The surface addressed here, on the regulator of nucleoside diphosphate kinase from Gammaproteobacteria, poses a mixed chemical problem. Much of it is greasy, built from aromatic and aliphatic side chains on strands and loops, yet acidic groups and exposed backbone polar groups lie among them. A binder must cover the apolar parts without stranding the polar ones. Structures and binding verdicts alike are computed, the verdicts resting on a predicted rating of the interface; nothing here is measured.

Target sequence: MPPNIITMNSTVKFCLESSAEQFTLTLVYPKDMDSSSSKISILAPVGSALIGLSVGDVIEWPGPGAHVVRVRIDEIVYQPERSGEYHR

Starting minibinder, the first parent sequence: SNGEAEFAALFGVPENPAETYAEIARINFRKILRDNRRDLRRPRRYIRLEEEIAKELPADVQRAAERALREMRRRLREVEREQ

On the target, Phe14, Phe23, Leu25, Val46 and Trp61 are prominent apolar residues, while Glu21, Asp57 and Glu81 carry negative charge. The starting binder places Phe7 and Phe11 of helix 1 on the aromatic region, Ile24 of helix 2 over Pro45, Ser48 and Ala49, and Ile53 of helix 3 against Met8 and Ile51. Its Arg42 forms a salt bridge with target Asp57.

**Mutant 1: helix 3, positions 45, 50 and 53**

p.Arg45Trp + p.Glu50Tyr + p.Ile53Met appears detrimental to binding in the prediction, and the parent sequence stays. Binder residue 45 exchanges target Ile5 for Met1, and Tyr50 finds no steady partner. Met53 keeps Met8 and Ile51 and adds Ile42, but neighbouring Leu49 loses Ile51. The three substitutions arrive together, so the loss cannot be assigned to one of them.

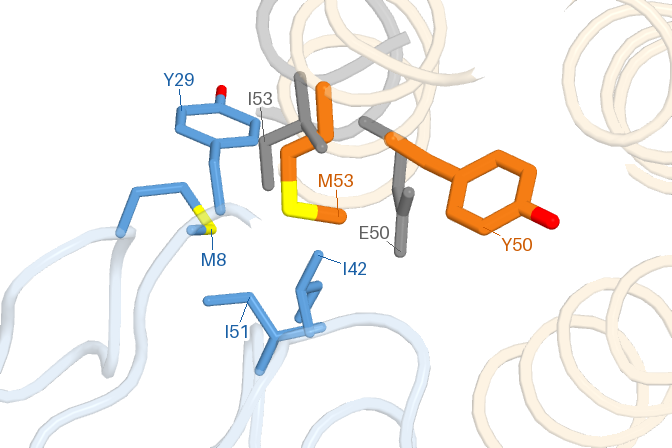
Binder substitutions p.Ile53Met and p.Glu50Tyr near target Met8, Tyr29, Ile42 and Ile51, with the old side chains gray, the new ones orange and the target's residues blue. These views use one predicted model apiece and draw its polar contacts as dashes; the text follows the consensus of the predictions, so the two can differ.

**Mutant 2: positions 24, 49 and 50**

It is p.Ile24Trp + p.Leu49Tyr + p.Glu50Ile that is being evaluated, and the resulting binder is predicted to be as tight a binder of the target as the parent sequence, which is retained. Trp24 gives up Pro45 but reaches Ile59, Glu60 and Trp61. Tyr49 keeps its predecessor's contacts with Thr7 and Ile51, and residue 50 remains marginal. The whole pose shifts, and Phe7 loses Phe14 and Leu25, so the new aromatic contacts are plausibly offset by losses on helix 1.

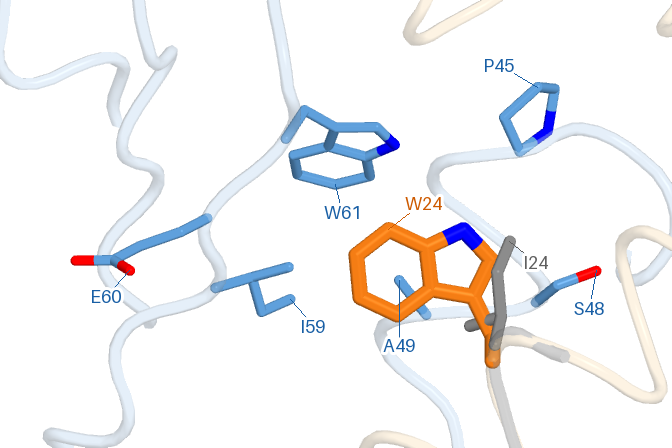
Binder substitution p.Ile24Trp beside target Pro45, Ser48, Ala49, Ile59, Glu60 and Trp61.

**Mutant 3: helix 1, position 4**

Once the p.Glu4Gln variant is considered, binding of the binder to the target is expected to stay level with the parent sequence, which is not replaced. Glu4 only grazes target Met33 and Ile40. The neutral Gln4 side chain hydrogen-bonds to the backbone of Lys39, and Phe7 gains Val46. One added polar contact at this position seems to carry little weight.

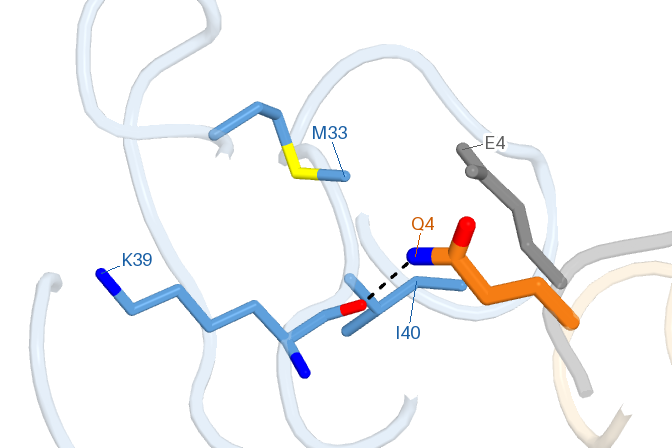
Binder substitution p.Glu4Gln near target Met33, Lys39 and Ile40.

**Mutant 4: helix 3, position 53**

With p.Ile53Val in place, the binder plausibly binds the target better, according to the prediction, and p.Ile53Val enters the parent sequence. The shorter Val53 still packs against Met8 and Ile51. Elsewhere, Phe7 gains Val46 and Ile27 gains Trp61. Because the direct contacts are unchanged, they do not explain the gain; a slightly smaller side chain may simply let the neighbours settle closer.

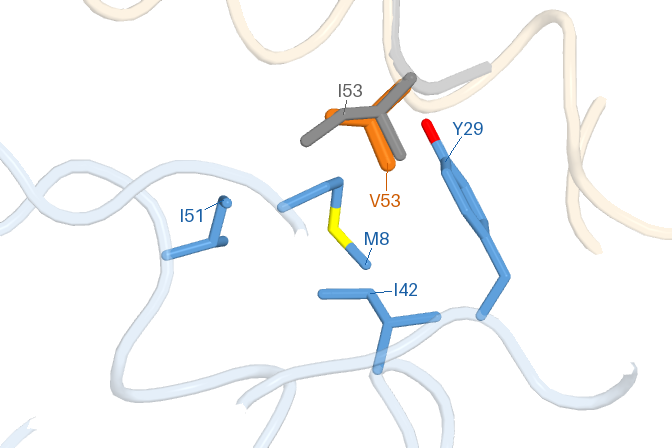
Binder substitution p.Ile53Val facing target Met8, Tyr29, Ile42 and Ile51.

**Mutant 5: positions 24, 49 and 53**

When p.Ile24Tyr + p.Leu49Asn + p.Val53Leu is introduced into the parent sequence, predicted binding to the target is weakened, and none of the three is kept. Tyr24 retains Ile24's contacts with Pro45, Ser48, Ala49 and Trp61, adds Pro62 and hydrogen-bonds to its backbone. Leu53 also gains partners, Tyr29 and Ile42. Asn49, however, loses Ile51 and merely grazes Ile5, and Phe7 loses Leu25. A polar amide in place of a greasy side chain is one plausible contributor, though the set does not isolate it.

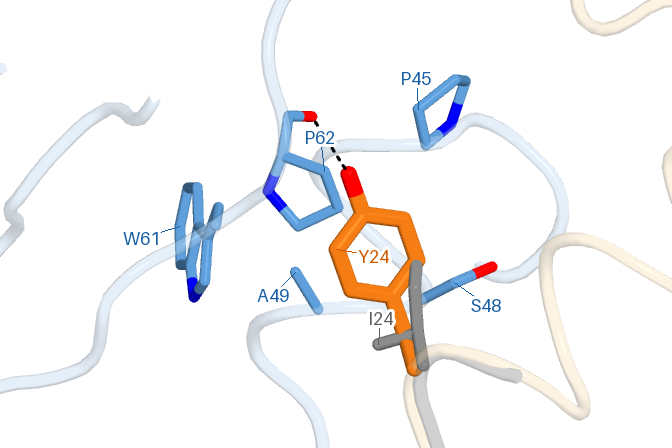
Binder substitution p.Ile24Tyr beside target Pro45, Ser48, Ala49, Trp61 and Pro62.

**Mutant 6: positions 11, 24 and 50**

p.Phe11Tyr + p.Ile24Val + p.Glu50Tyr appears inconsequential for binding in the prediction, and the parent sequence is unchanged. Phe11 packs on Pro45, Val46, Trp61, Val69 and Val71; Tyr11 drops these for a side-chain hydrogen bond to the backbone of Ser37. Val24 keeps Ser48, Ala49 and Trp61 but loses Pro45, while Tyr50 has no steady contact. The contacts alone do not show why so much lost packing costs so little.

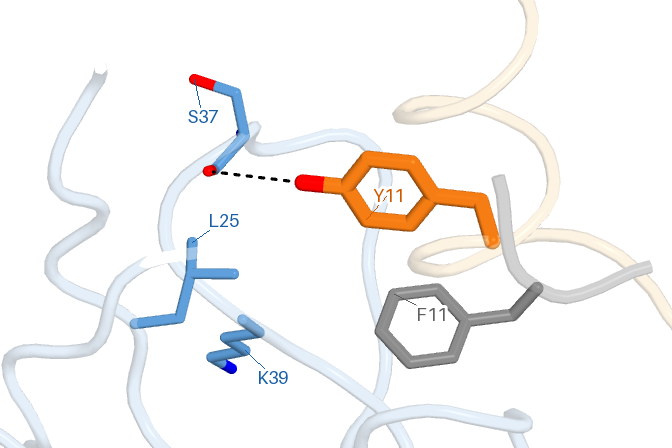
Binder substitution p.Phe11Tyr near target Leu25, Ser37 and Lys39, with the old binder laid onto the new pose.

**Mutant 7: helix 1, position 7**

It is p.Phe7Lys that is being evaluated, and the resulting binder is predicted to be a tighter binder of the target than the parent sequence; p.Phe7Lys is carried forward. Phe7 packs on Phe14, Phe23, Leu25 and Val46. Lys7 keeps only Phe23 but forms a salt bridge with Glu21, and Phe11 moves onto Phe23 and Leu25. The likely reason is charge: a cation now answers the target's carboxylate, where the binder's own Glu6 previously sat close by with like charge.

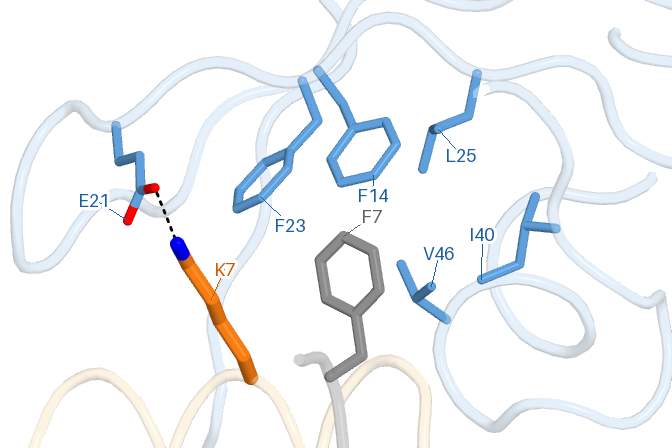
Binder substitution p.Phe7Lys among target Phe14, Glu21, Phe23, Leu25, Ile40 and Val46.

**Mutant 8: positions 21, 31 and 58**

Once the p.Tyr21Trp + p.Lys31Tyr + p.Pro58Leu variant is considered, binding of the binder to the target is expected to decrease greatly relative to the parent sequence, which remains in place. In the parent, Tyr21 packs on Ile42 and Ser48, Pro58 on Leu43, and Lys31 grazes Val58. The model does not settle on a trustworthy arrangement for the mutant, so there are no new contacts to interpret and no single substitution to blame.

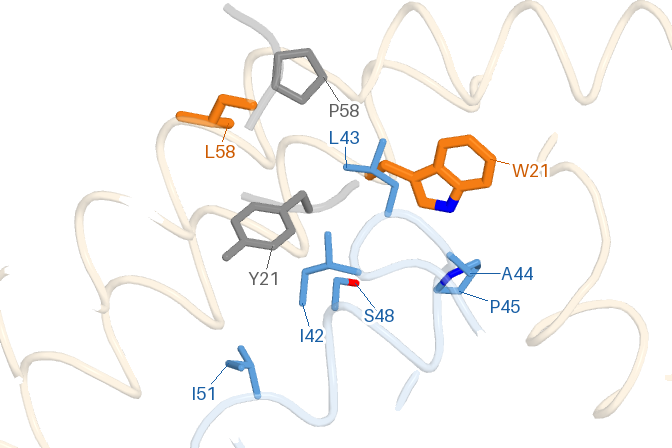
Binder substitutions p.Tyr21Trp and p.Pro58Leu near target Ile42, Leu43, Ala44, Pro45, Ser48 and Ile51.

**Mutant 9: helix 3, position 52**

With p.Glu52Arg in place, the binder plausibly binds the target the same, as far as the prediction can tell, and Glu52 stays. Neither the acidic side chain nor its basic replacement holds a steady contact with the target. Reversing a charge that meets no partner would be expected to change little.

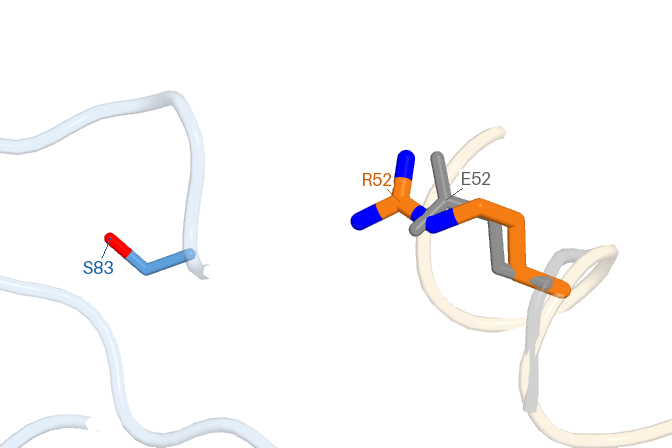
Binder substitution p.Glu52Arg near target Ser83.

**Mutant 10: positions 10, 11 and 28**

When p.Leu10Phe + p.Phe11Tyr + p.Asn28Tyr is introduced into the parent sequence, predicted binding to the target is severely weakened, and all three are discarded. Phe10 reaches Leu25, Ile40 and Val71 but loses Leu16, Trp61, Val69 and the backbone-to-backbone hydrogen bond with Val46. Tyr11 leaves the apolar cluster for Ser37. Tyr28 exchanges Asn28's side-chain hydrogen bond to the backbone of Ala49 for one to that of Glu60. Disrupted helix 1 packing probably contributes, but the substitutions are not separated.

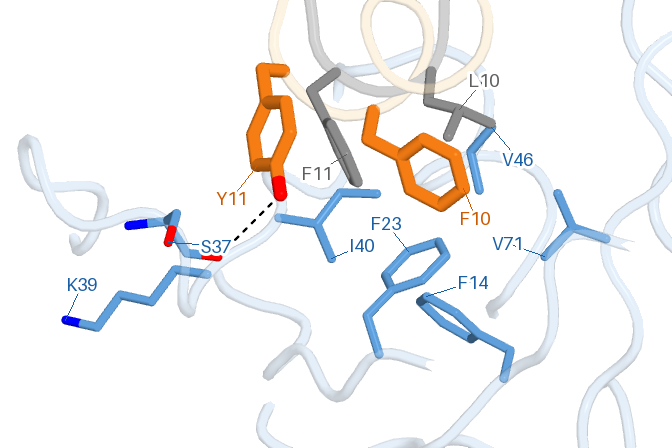
Binder substitutions p.Leu10Phe and p.Phe11Tyr among target Phe14, Phe23, Ser37, Lys39, Ile40, Val46 and Val71.

**Mutant 11: helix 1, position 11**

p.Phe11His appears inconsequential for binding in the prediction, and Phe11 is retained. Phe11 packs on Phe14, Phe23, Leu25, Ile40 and Val46, whereas His11 only grazes Lys39 and Ala44. Around it, Leu10 gains Phe14, Ala9 takes over the backbone-to-backbone hydrogen bond with Val46, and the Arg42 side chain bonds to the backbone of Gly52. These gains may compensate for the lost packing.

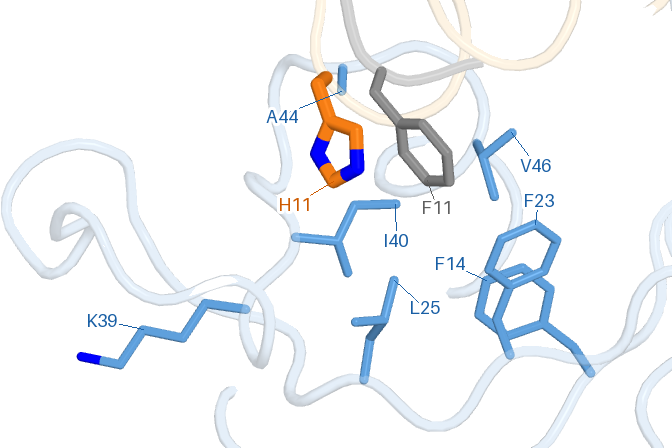
Binder substitution p.Phe11His near target Phe14, Phe23, Leu25, Lys39, Ile40, Ala44 and Val46.

**Mutant 12: helix 2, position 31**

It is p.Lys31Met that is being evaluated, and the resulting binder is predicted to be as tight a binder of the target as the parent sequence, which keeps Lys31. Lysine lightly touches Val58; methionine, uncharged, lightly touches Leu53, Asp57 and Val58. Contacts this slight plausibly leave little to gain or lose.

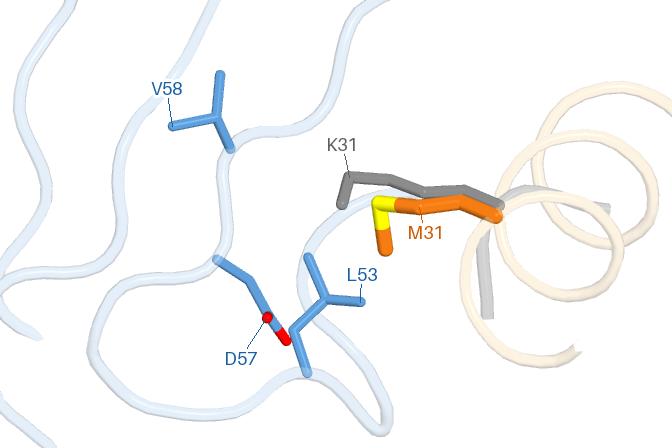
Binder substitution p.Lys31Met near target Leu53, Asp57 and Val58.

**Mutant 13: positions 7, 31 and 50**

Once the p.Lys7Arg + p.Lys31Gln + p.Glu50Gly variant is considered, binding of the binder to the target is expected to stay level with the parent sequence, which persists. Arg7 keeps the salt bridge with Glu21 but loses Phe23. The Gln31 side chain hydrogen-bonds to the backbone of Val58, and Gly50 gives up only a marginal touch on Ile51. Conserving the positive charge at position 7 is a plausible reason for the small net effect.

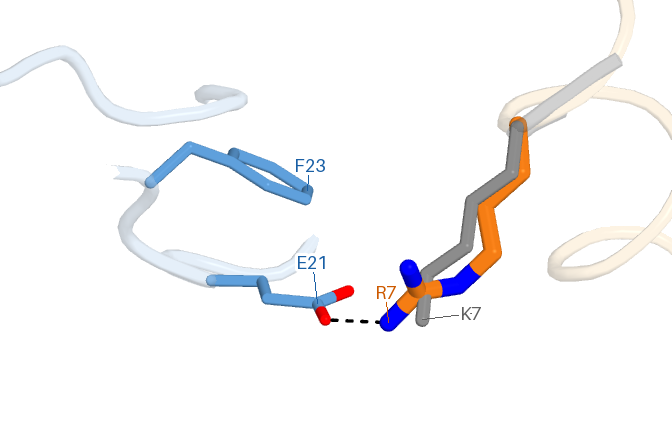
Binder substitution p.Lys7Arg facing target Glu21 and Phe23.

**Mutant 14: positions 6, 52 and 56**

With p.Glu6Phe + p.Glu52Arg + p.Glu56Gly in place, the binder plausibly binds the target better, by prediction, and all three join the parent sequence. Glu6 packs on Leu16 and hydrogen-bonds to Ser18; Phe6 instead packs on Pro64 and Val69. Arg52 now forms a salt bridge with Glu81, a contact absent when the same substitution is tried alone. Gly56 largely gives up Tyr29, yet the Val53 backbone hydrogen-bonds to that residue. New apolar packing and charge pairing both fit the gain, but their shares are unknown.

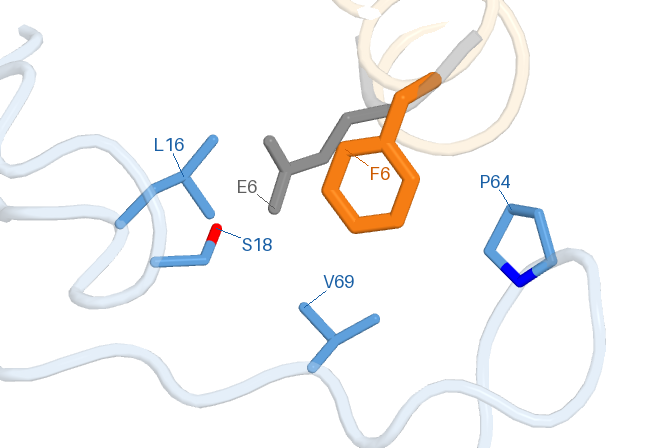
Binder substitution p.Glu6Phe near target Leu16, Ser18, Pro64 and Val69.

**Mutant 15: helix 2, position 17**

When p.Pro17Ala is introduced into the parent sequence, predicted binding to the target is left essentially unchanged, and Pro17 stays. Proline packs on Leu43, which the smaller alanine scarcely reaches. Leu49 also loses Met1, while the Arg45 side chain gains a hydrogen bond to the backbone of Pro3. The contact with Leu43 seems to be a minor one.

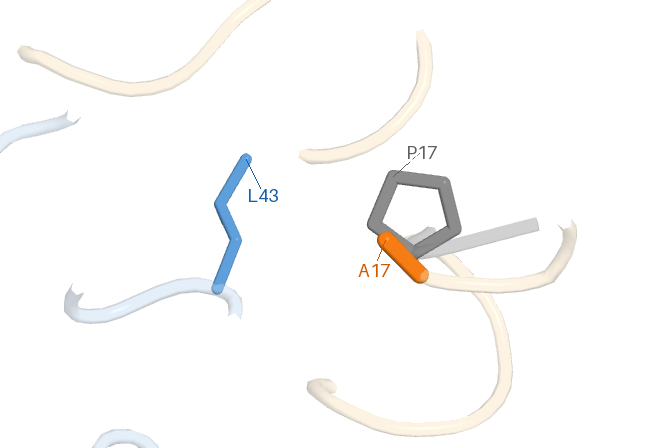
Binder substitution p.Pro17Ala near target Leu43.

**Mutant 16: helix 1, position 6**

p.Phe6Tyr appears inconsequential for binding in the prediction, and Phe6 is kept. Tyr6 preserves the packing on Pro64 and Val69 and adds His67. The aromatic ring is common to both residues, which plausibly explains why the extra hydroxyl matters little.

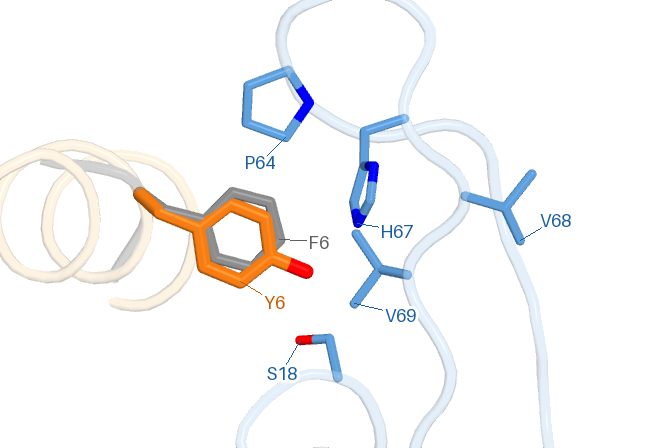
Binder substitution p.Phe6Tyr near target Ser18, Pro64, His67, Val68 and Val69.

**Mutant 17: positions 11, 24 and 45**

It is p.Phe11Leu + p.Ile24Gln + p.Arg45Gln that is being evaluated, and the resulting binder is predicted to be a looser binder of the target than the parent sequence, which stands. Leu11 keeps only Ile40 of Phe11's six apolar partners. Gln24 loses Pro45 and Trp61, and Gln45 loses Met1 while holding Pro2. Asn28 gains side-chain hydrogen bonds to the backbones of Ser48 and Ile51. The combined loss of apolar contact is a likely cause, without a verdict on any one position.

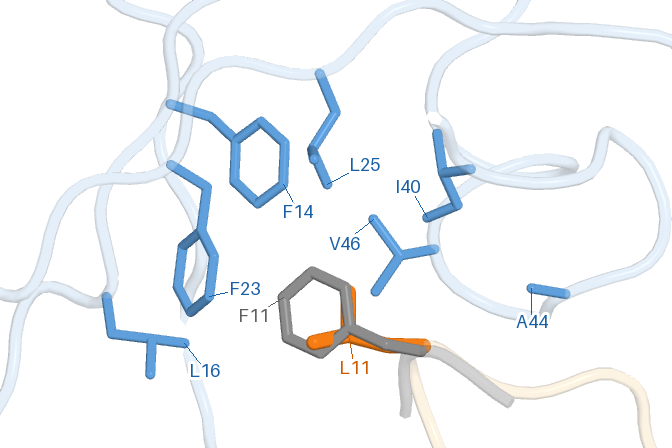
Binder substitution p.Phe11Leu among target Phe14, Leu16, Phe23, Leu25, Ile40, Ala44 and Val46.

**The final binder and what the site asks for**

The best design carries p.Glu6Phe, p.Phe7Lys, p.Glu52Arg, p.Ile53Val and p.Glu56Gly, and its predicted binding is far better than that of the starting design.

Final binder sequence: SNGEAFKAALFGVPENPAETYAEIARINFRKILRDNRRDLRRPRRYIRLEERVAKGLPADVQRAAERALREMRRRLREVEREQ

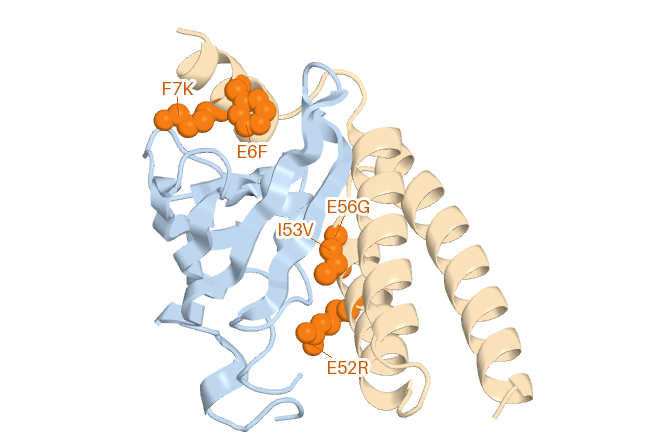
The whole final complex, with the target pale blue, the binder pale orange and the side chains that differ from the start shown as orange spheres.

The predictions favor a binder that is apolar over the greasy surface and positively charged where it meets the target's acids. Position 7 offers the clearest lesson: lysine, facing Glu21, outperforms phenylalanine, and arginine is tolerated within a triple mutant. Position 6 suits an aromatic ring against Pro64 and Val69, with phenylalanine and tyrosine equivalent, although phenylalanine's benefit arrives alongside two other changes. Arg52 can pair with Glu81, but alone it brings no predicted gain. Arg42 keeps its salt bridge with Asp57 throughout the final interface.

At position 53, compact valine is favored over isoleucine; the larger leucine and methionine appear only in weaker combinations. Position 24 carries apolar contact with Pro45, Ala49 and Trp61. Valine and tryptophan there accompany level outcomes, whereas tyrosine and glutamine accompany losses, always with other changes present. Phe11 covers much of the apolar cluster, yet histidine alone is tolerated, so its broad contact should not be mistaken for proof of necessity. Positions 4, 17 and 31 tolerate the single substitutions tried.

What the predictions advise against is combined change at positions 10, 11 and 28, or at 21, 31 and 58, where the losses are largest and the culprit unresolved. More generally, a new contact is not by itself a reason to expect tighter binding: several mutants gain contacts and still stay level or fall behind.